The target is the DNA/RNA-binding protein Alba.

Target sequence: MSERRVIFVGKKPLHAYVRAVVKAMEDGDRELQLVARGATISRAVDVAEVCRRRNGHIAQGLPETVNIQHLTCESEEVDGENGARTVSVIRIDLEGVGDVPTAQED

Starting nanobody, numbered sequentially along its chain: QVQLQESGGGLVQAGGSLRLSCAASGSLDNILLAGWYRQAPGKQRELVAVIVKGMTFYADSVKGRFTISRDNAKNTVYLQMDSLRPEDTAVYYCNAILKSNLSVAYWGQGTQVTVSS

This is the structural model for those sequences.
């Protein structure tokens, strides 16, 4: 089982996470996982769709093809202000295949 | 308290079709995310399909043969299974996350699908 780079999707603007995916894949991390909890699950799905569709200028920096390899959404126990609590967590495994726009130099 | 109830499982010959249903009871809110998982004897539970915000995702083993869909008016999620194979034999479970309670993923009890050759 290979280690995947994890990107936690929080409350920043959508494009910040798309840029983080682009940077990770430019750095050679072609298999990575988006992780989001509760209210940010919707944003993580949006990030994955932008990357898969290569939608918008930032996403054009991705490899030729971005696939969703696996997706789960389950409850997990996390530490909270008043002890452990249950939260819904989505995990989206992304894979970049092919050359990045500047990949011949790297 | 929300309960999920699967239905539509059964015995079918290879090449046949089944439609699974997953109805949520006790909740009037929209489903944020719904999915179907399956577990064959002696194997780990695996994702089959997910629907969330109009995005659908399918495991490679079922892509092109299975279709997940939802009926928001009935608060029900469906899995249409076509071109069934013996390796699709498993207990199928639905799960859902509701907008009213993002901290809990609800699971059904499971429905058996058996595909004979």
């Amino acid at each position: 089982m290979s280690e995947r780079r994890v990107i936690f999707v929080g409350k920043k603007p959508l494009h910040a996470y798309v840029r983080a995916v682009v940077k990770a894949m430019e750095d050679g991390d072609r298999e990575l996982q988006l992780v989001a909890r509760g209210a940010t699950i919707s944003r993580a799905v949006d990030v994955a769709e932008v990357c898969r569709r290569r939608n918008g200028h930032i996403a054009q920096g991705l490899p030729e093809t971005v696939n969703i390899q696996h997706l789960t959404c389950e409850s997990e126990e996390v530490d909270g202000e008043n002890g452990a609590r249950t939260v819904s967590v989505i995990r989206i495994d992304l894979e970049g295949v092919g050359d990045v726009p500047t990949a011949q130099e790297d | 308290q929300v309960q999920l109830q699967e239905s539509g499982g059964g015995l079918v010959q290879a090449g046949g079709s089944l439609r699974l249903s997953c109805a949520a009871s006790g909740s009037l809110d929209n489903i944020l995310l719904a999915g179907w998982y399956r577990q064959a004897p002696g194997k780990q539970r695996e994702l089959v399909a997910v629907i969330v915000k109009g995005m659908t995702f399918y495991a490679d083993s079922v892509k092109g043969r299975f279709t997940i869909s939802r009926d928001n008016a009935k608060n029900t999620v469906y899995l249409q299974m076509d071109s069934l194979r013996p390796e699709d034999t498993a207990v199928y479970y639905c799960n859902a996350i509701l907008k009213s309670n993002l901290s809990v993923a609800y699971w059904g009890q499971g429905t058996q699908v058996t595909v004979s050759s």

Nothing here was measured, and every structure and every effect on binding is a prediction.

## Design 1: F57V

The predicted effect of F57V on binding was detrimental. F57, in the binder's CDR2, had lain across target residues I68, Q69, H70 and L71. With valine there, the complex could not be modelled reliably, perhaps because the smaller side chain covered too little of that stretch in this setting. The starting nanobody remained the working design.

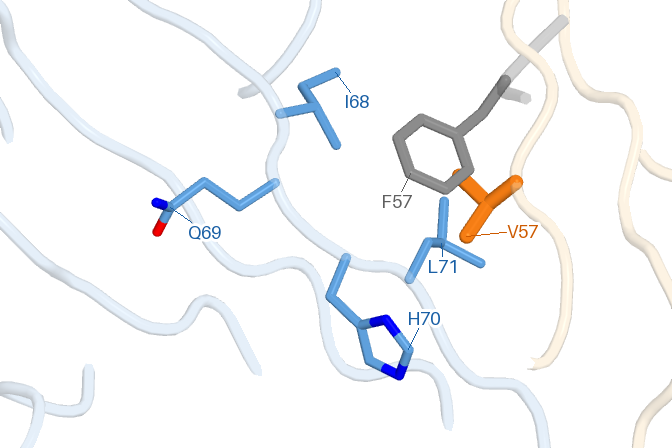
F57V beside target residues I68 to L71, with the old side chain in gray, the new one in orange and the target's residues in blue. In every panel, a dashed line is a polar contact in that particular model; a bond that most other predictions lack is treated as absent in the text.

## Design 2: V50W + I97N

In silico, the affinity of V50W + I97N declined relative to the working design. V50 in CDR2 had touched the target's L71, and I97 in CDR3 its C73 and S88. The variant had no dependable placement on the target. Tryptophan may have been too bulky or asparagine too polar, but the pair could not be separated, and neither was kept.

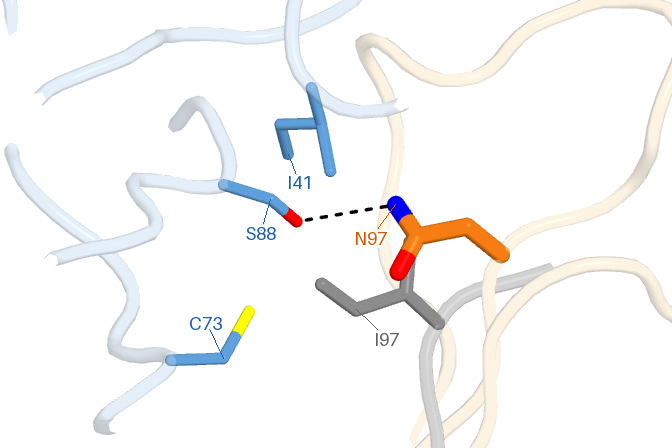
I97N with target residues I41, C73 and S88.

## Design 3: A105L

A105L appeared to leave predicted affinity higher. This CDR3 alanine had touched the target's E74 and hydrogen-bonded through its backbone to S75. Leucine reached across C73, E74, S75 and S88, probably burying more of the strand surface, although the binder's framework residue L47 lost contact with the target's L71. A105L entered the working design.

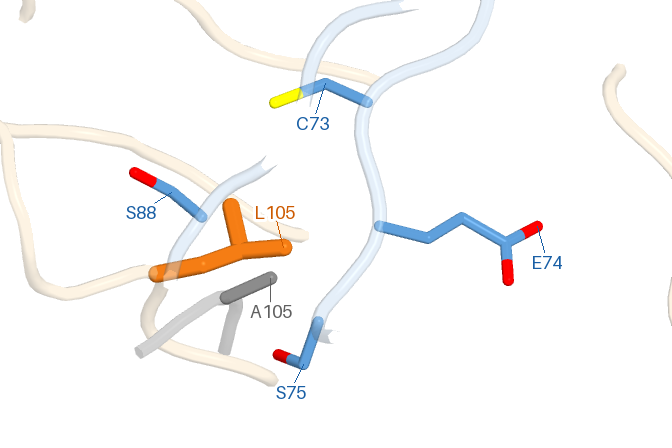
A105L with target residues C73, E74, S75 and S88.

## Design 4: I97V + L105K

The binder with I97V + L105K was expected to bind less tightly than the working design. Valine only grazed the target's C73 and S88, which isoleucine had rested against. Lysine hydrogen-bonded to the backbone of C73 and touched E74, but gave up leucine's wider coverage. Either loss of packing could have been responsible, and both mutations were dropped.

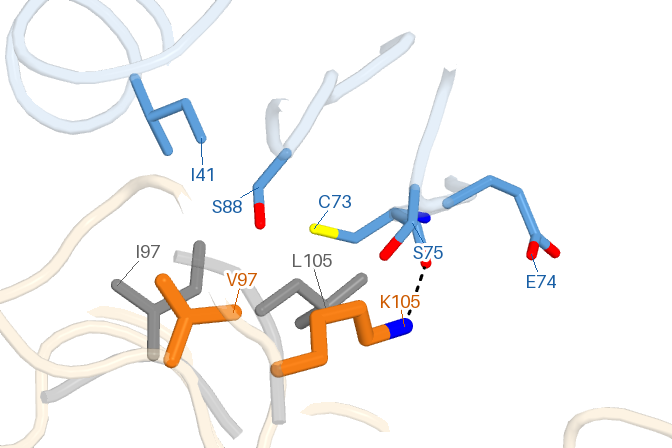
I97V and L105K with target residues I41, C73, E74, S75 and S88.

## Design 5: L33K + F57L

L33K + F57L left the nanobody a far weaker predicted binder. L33 in CDR1 had sat against the target's C73, and F57 along I68 to L71. No trustworthy model of the complex emerged. Burying a charge beside a cysteine would plausibly be costly, but this design could not assign blame to either mutation. Both were set aside.

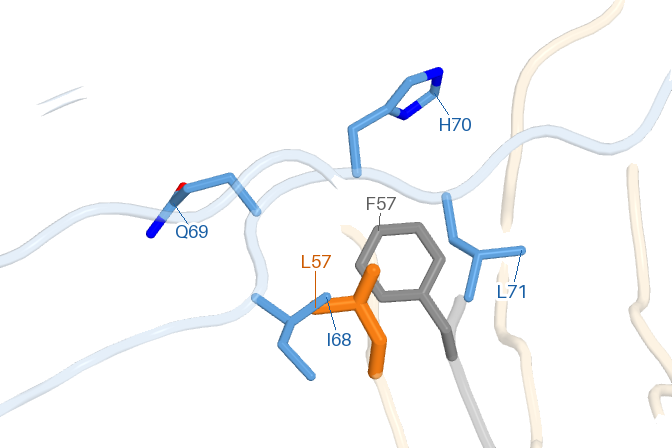
F57L with target residues I68, Q69, H70 and L71.

## Design 6: L102M + V104Q

Adding L102M + V104Q produced essentially no change in predicted binding. In CDR3, methionine kept leucine's contact with the target's A39 and its backbone hydrogen bond to S88, losing only G38. Binder residue 104 merely brushed S88 as either valine or glutamine, so its side chain probably contributed little. The working design stood.

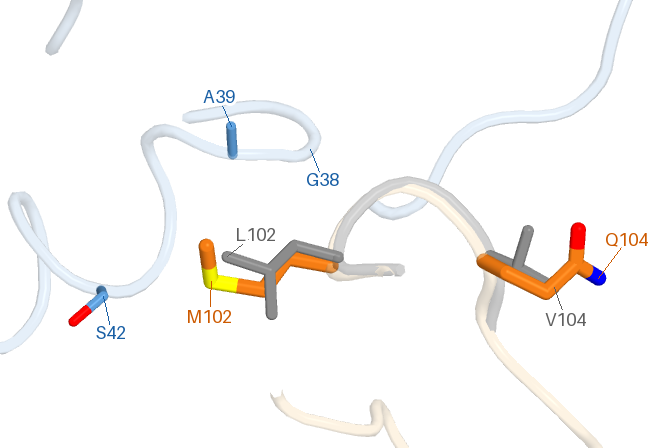
L102M and V104Q with target residues G38, A39 and S42.

## Design 7: L33V

The computed effect of L33V on binding was about neutral. Valine touched the target's C73 just as leucine had, suggesting that a smaller nonpolar side chain sufficed. Elsewhere, the binder's M55 gained contact with the target's R52, while the binder's K53 lost a hydrogen bond to S42. L33 was retained.

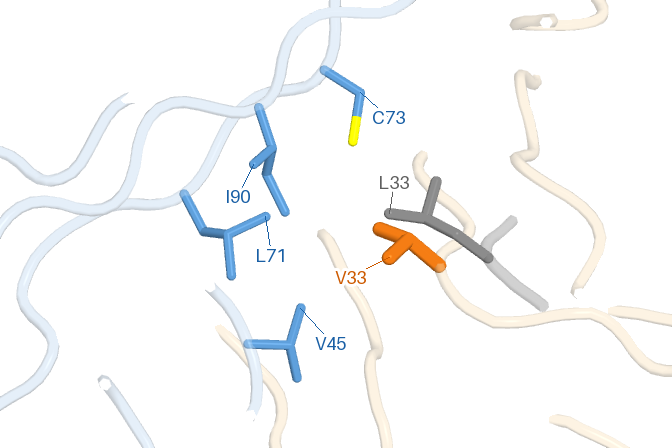
L33V with target residues V45, L71, C73 and I90.

## Design 8: L105Q

In silico, the L105Q variant's affinity fell below that of the working design. Glutamine made a hydrogen bond to the backbone of the target's C73, but lost leucine's packing against C73, E74, S75 and S88. Since nothing else was mutated, this suggested that nonpolar coverage was worth more here than the new bond. L105 stayed.

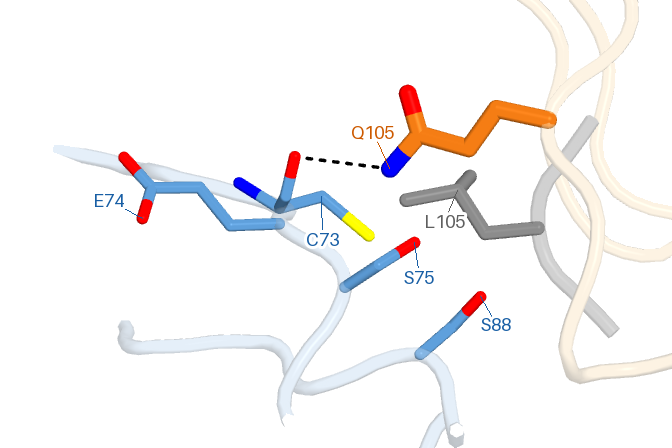
L105Q with target residues C73, E74, S75 and S88.

## Design 9: L32F

L32F seemed to raise predicted affinity for the target. This CDR1 leucine had made no lasting contact, whereas phenylalanine reached S42 on the target's helix. The larger ring probably extended the interface without sacrificing an existing interaction. L32F joined A105L in the working design.

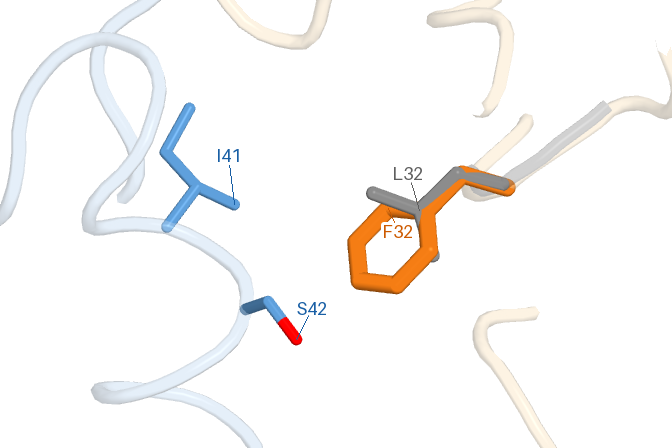
L32F with target residues I41 and S42.

## Design 10: V52P

The binder with V52P was predicted to hold the target less tightly than the working design. Proline preserved this CDR2 position's contact with the target's V45, and the binder's K53 now touched V45 too. The contacts therefore did not explain the decline, though proline's rigid backbone may have strained the loop. V52 was kept.

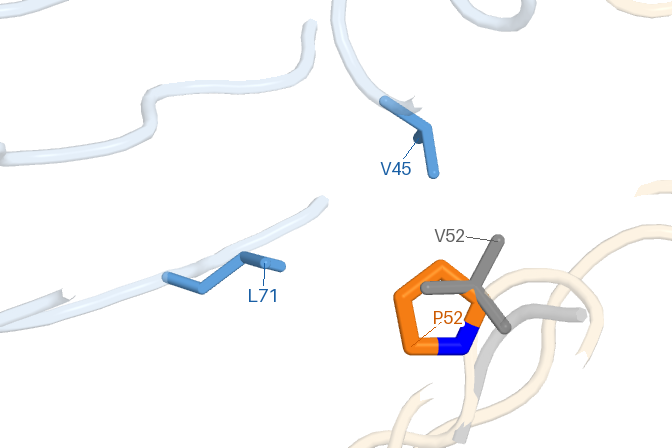
V52P with target residues V45 and L71.

## Design 11: F57L + I97L

F57L + I97L made the nanobody a stronger predicted binder. L57 kept the target's hydrophobic I68 and L71 while releasing Q69 and H70. L97 held on to C73 and exchanged S88 for the helix residue I41, and the binder's F32 gained V45. The target's S88 also lost its contact with L105 and a backbone-to-backbone hydrogen bond with the binder's S103.

A shift toward hydrophobic partners may explain the gain, though neither mutation could be credited alone. F57L had also been part of design 5, which cast more suspicion on L33K there. Both leucines entered the working design.

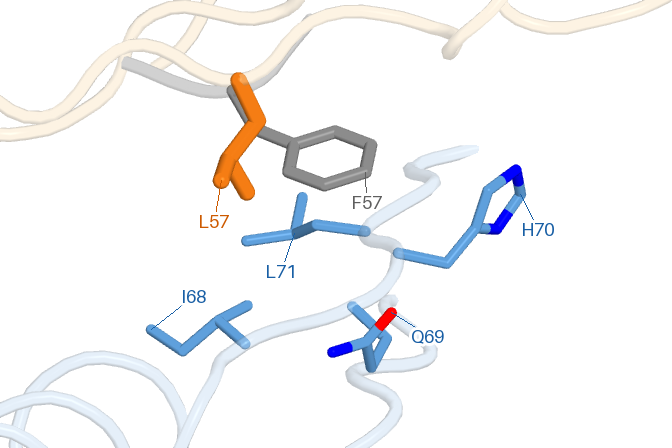
F57L with target residues I68, Q69, H70 and L71.

## Design 12: S103T

With S103T, the modelled result was much the same binding. This CDR3 serine still hydrogen-bonded to the target's S88 through its backbone, an interaction that needs no particular side chain. Threonine preserved it and added a contact with the loop residue G38, to no evident benefit. The mutation was not adopted.

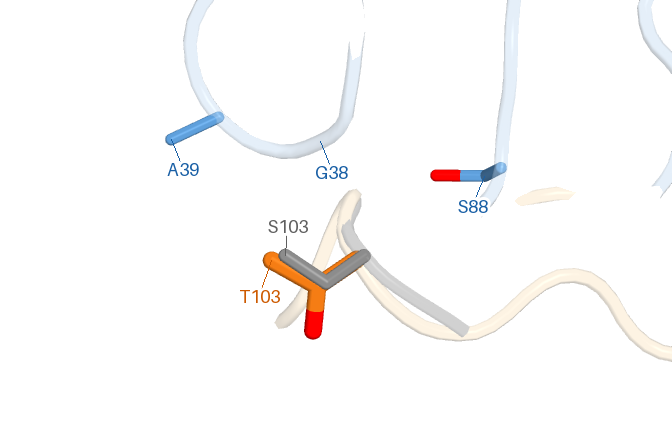
S103T with target residues G38, A39 and S88.

## Design 13: M55Y

The predicted effect of M55Y was roughly neutral. In CDR2, tyrosine kept methionine's contact with the target's I68 and also reached its R52. Nearby, the binder's L57 traded L71 for H70, so gains and losses may have cancelled. M55 remained.

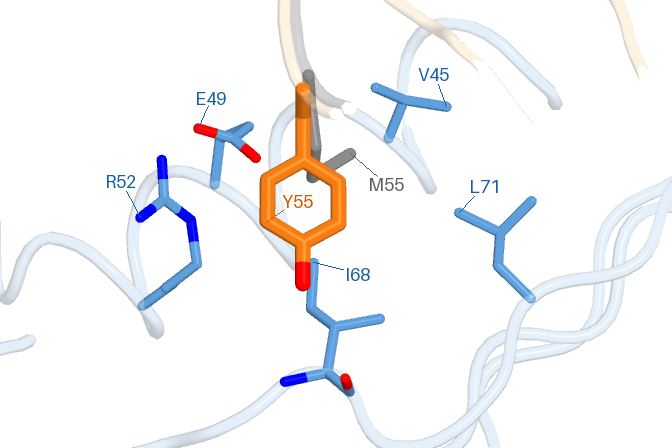
M55Y with target residues V45, E49, R52, I68 and L71.

## Design 14: K53A + L97I

In silico, K53A + L97I had lower affinity than the working design. Alanine removed the salt bridge between the CDR2 lysine and D46 on the target's helix. Isoleucine at binder position 97 still touched C73 but no longer reached I41. Both changes weakened the modelled hold on the helix, so either could account for the result, and neither was kept.

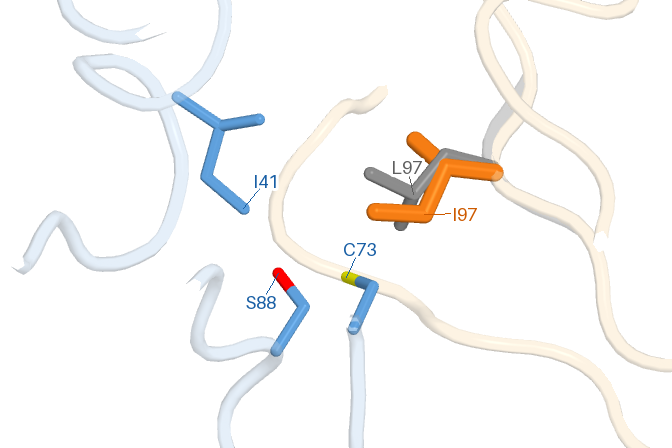
L97I with target residues I41, C73 and S88.

## Design 15: L33D + S103A

L33D + S103A appeared to leave predicted affinity far lower. L33 had rested on the target's C73 and S103 had bonded to S88, but the variant could not be placed with any certainty. Alanine can still form backbone hydrogen bonds, so the likelier cause was a charged aspartate in nonpolar surroundings, echoing L33K. That remained an inference, and both mutations were discarded.

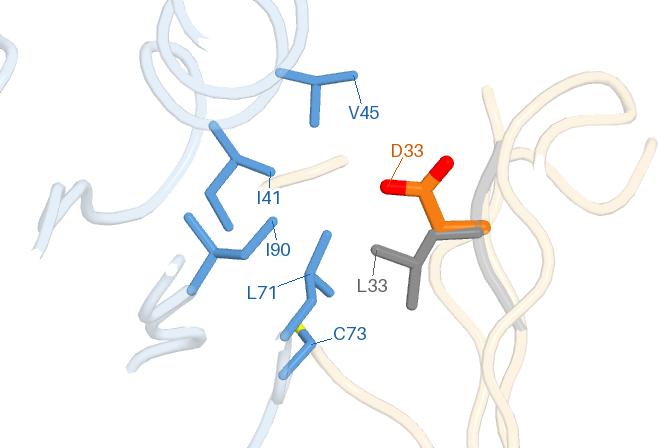
L33D, with the variant laid onto the earlier design's pose, beside target residues I41, V45, L71, C73 and I90.

## Design 16: F32S + K53H

The binder with F32S + K53H was expected to bind far less tightly than the working design. F32 had covered the target's S42 and V45, and K53 had paired with D46. Neither replacement kept a stable contact, probably because serine is small and histidine is shorter than lysine and mostly uncharged. The combined loss pointed to the helix as an important anchor, and the working design was unchanged.

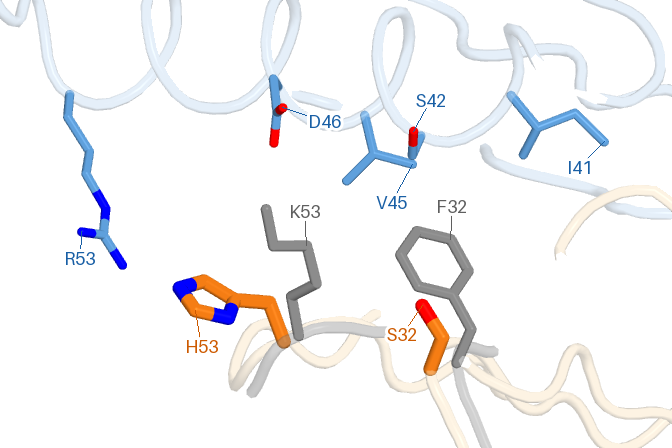
F32S and K53H with target residues I41, S42, V45, D46 and R53.

## Design 17: L57V + L97G

L57V + L97G left the nanobody about as good a predicted binder as before. Valine touched the target's H70 and L71 instead of I68 and L71, while glycine gave up I41 and C73. The binder's L102 picked up I41 and its L105 regained S88, though S103 lost its hydrogen bond to S88.

Neighboring leucines may thus have compensated for the missing side chain. Valine at position 57 had fared worse in design 1, so its effect seemed to depend on the surrounding sequence. Neither mutation was carried forward.

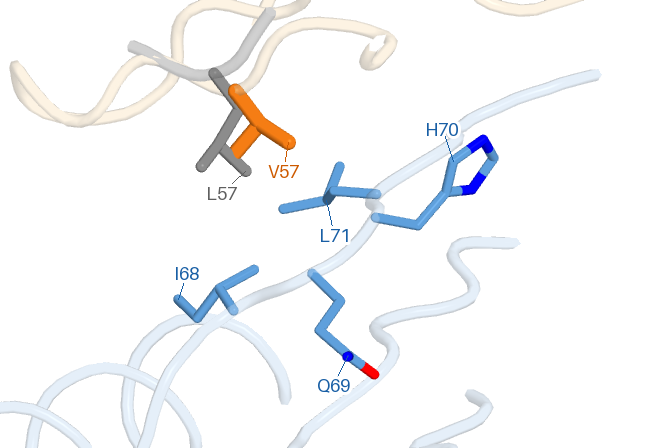
L57V with target residues I68, Q69, H70 and L71.

## Design 18: L105H

Introducing L105H resulted in a large loss of predicted binding. Leucine had covered the target's C73, E74 and S75. Histidine touched C73, E74 and S88, and hydrogen-bonded to S88 and the backbone of C73. However, the binder's framework residue Y37 lost its own bond to that backbone, along with its contacts with T72 and E74. The polar ring may have displaced Y37, costing more than it added. L105 was retained.

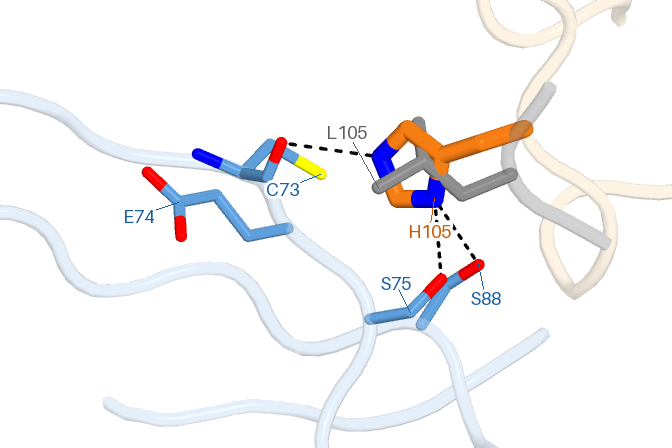
L105H with target residues C73, E74, S75 and S88.

## Design 19: S103Q

The computed effect of S103Q on binding was about neutral. Like threonine, glutamine kept the backbone hydrogen bond to the target's S88 and added a contact with G38. This again suggested that the backbone mattered more here than the side chain, and S103 stayed.

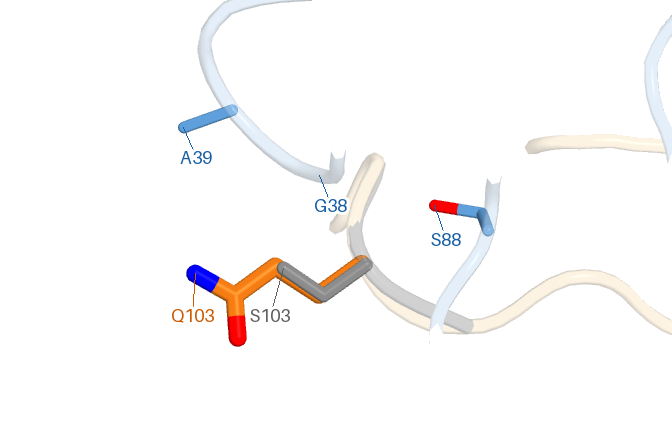
S103Q with target residues G38, A39 and S88.

## What the predictions favor

The best design overall was design 11, carrying L32F + F57L + I97L + A105L. Its interface was modelled with confidence, and its predicted binding was far better than that of the starting nanobody.

Final sequence: QVQLQESGGGLVQAGGSLRLSCAASGSLDNIFLAGWYRQAPGKQRELVAVIVKGMTLYADSVKGRFTISRDNAKNTVYLQMDSLRPEDTAVYYCNALLKSNLSVLYWGQGTQVTVSS

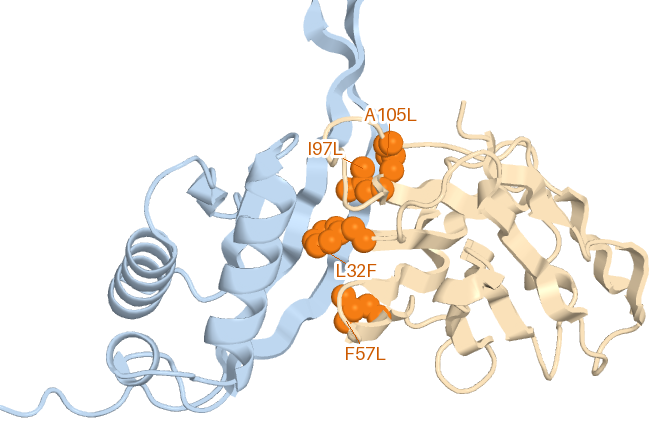
The whole final complex, with the target in pale blue, the binder in pale orange and the side chains that differ from the start as orange spheres.

The predictions favored a binder that covered both the target's helix and its strands with mostly nonpolar side chains. On the helix, they favored phenylalanine at binder position 32 against S42 and V45, valine over proline at 52, and lysine at 53 to pair with D46, although that lysine was only ever replaced alongside another mutation.

On the strands, the clearest preference was for leucine at binder position 105, over C73 to S75. Position 33, also against C73, accepted leucine or valine. Leucines at 57, facing I68 and L71, and at 97, bridging I41 and C73, were favored as a pair, though valine and glycine together did about as well. The binder's Y37 and N95 hydrogen-bonded to the backbone of C73, W107 to S75, and the backbones of 102 and 103 to S88. Positions 55 and 102 to 104 tolerated some variation, with no predicted gain.

The predictions argued against polar side chains at binder position 105, even ones that made new hydrogen bonds, and against giving up F32 and K53 together. Less certainly, since the evidence came from paired mutations, they disfavored a charge at 33 and the combination of a bulky residue at 50 with a polar one at 97.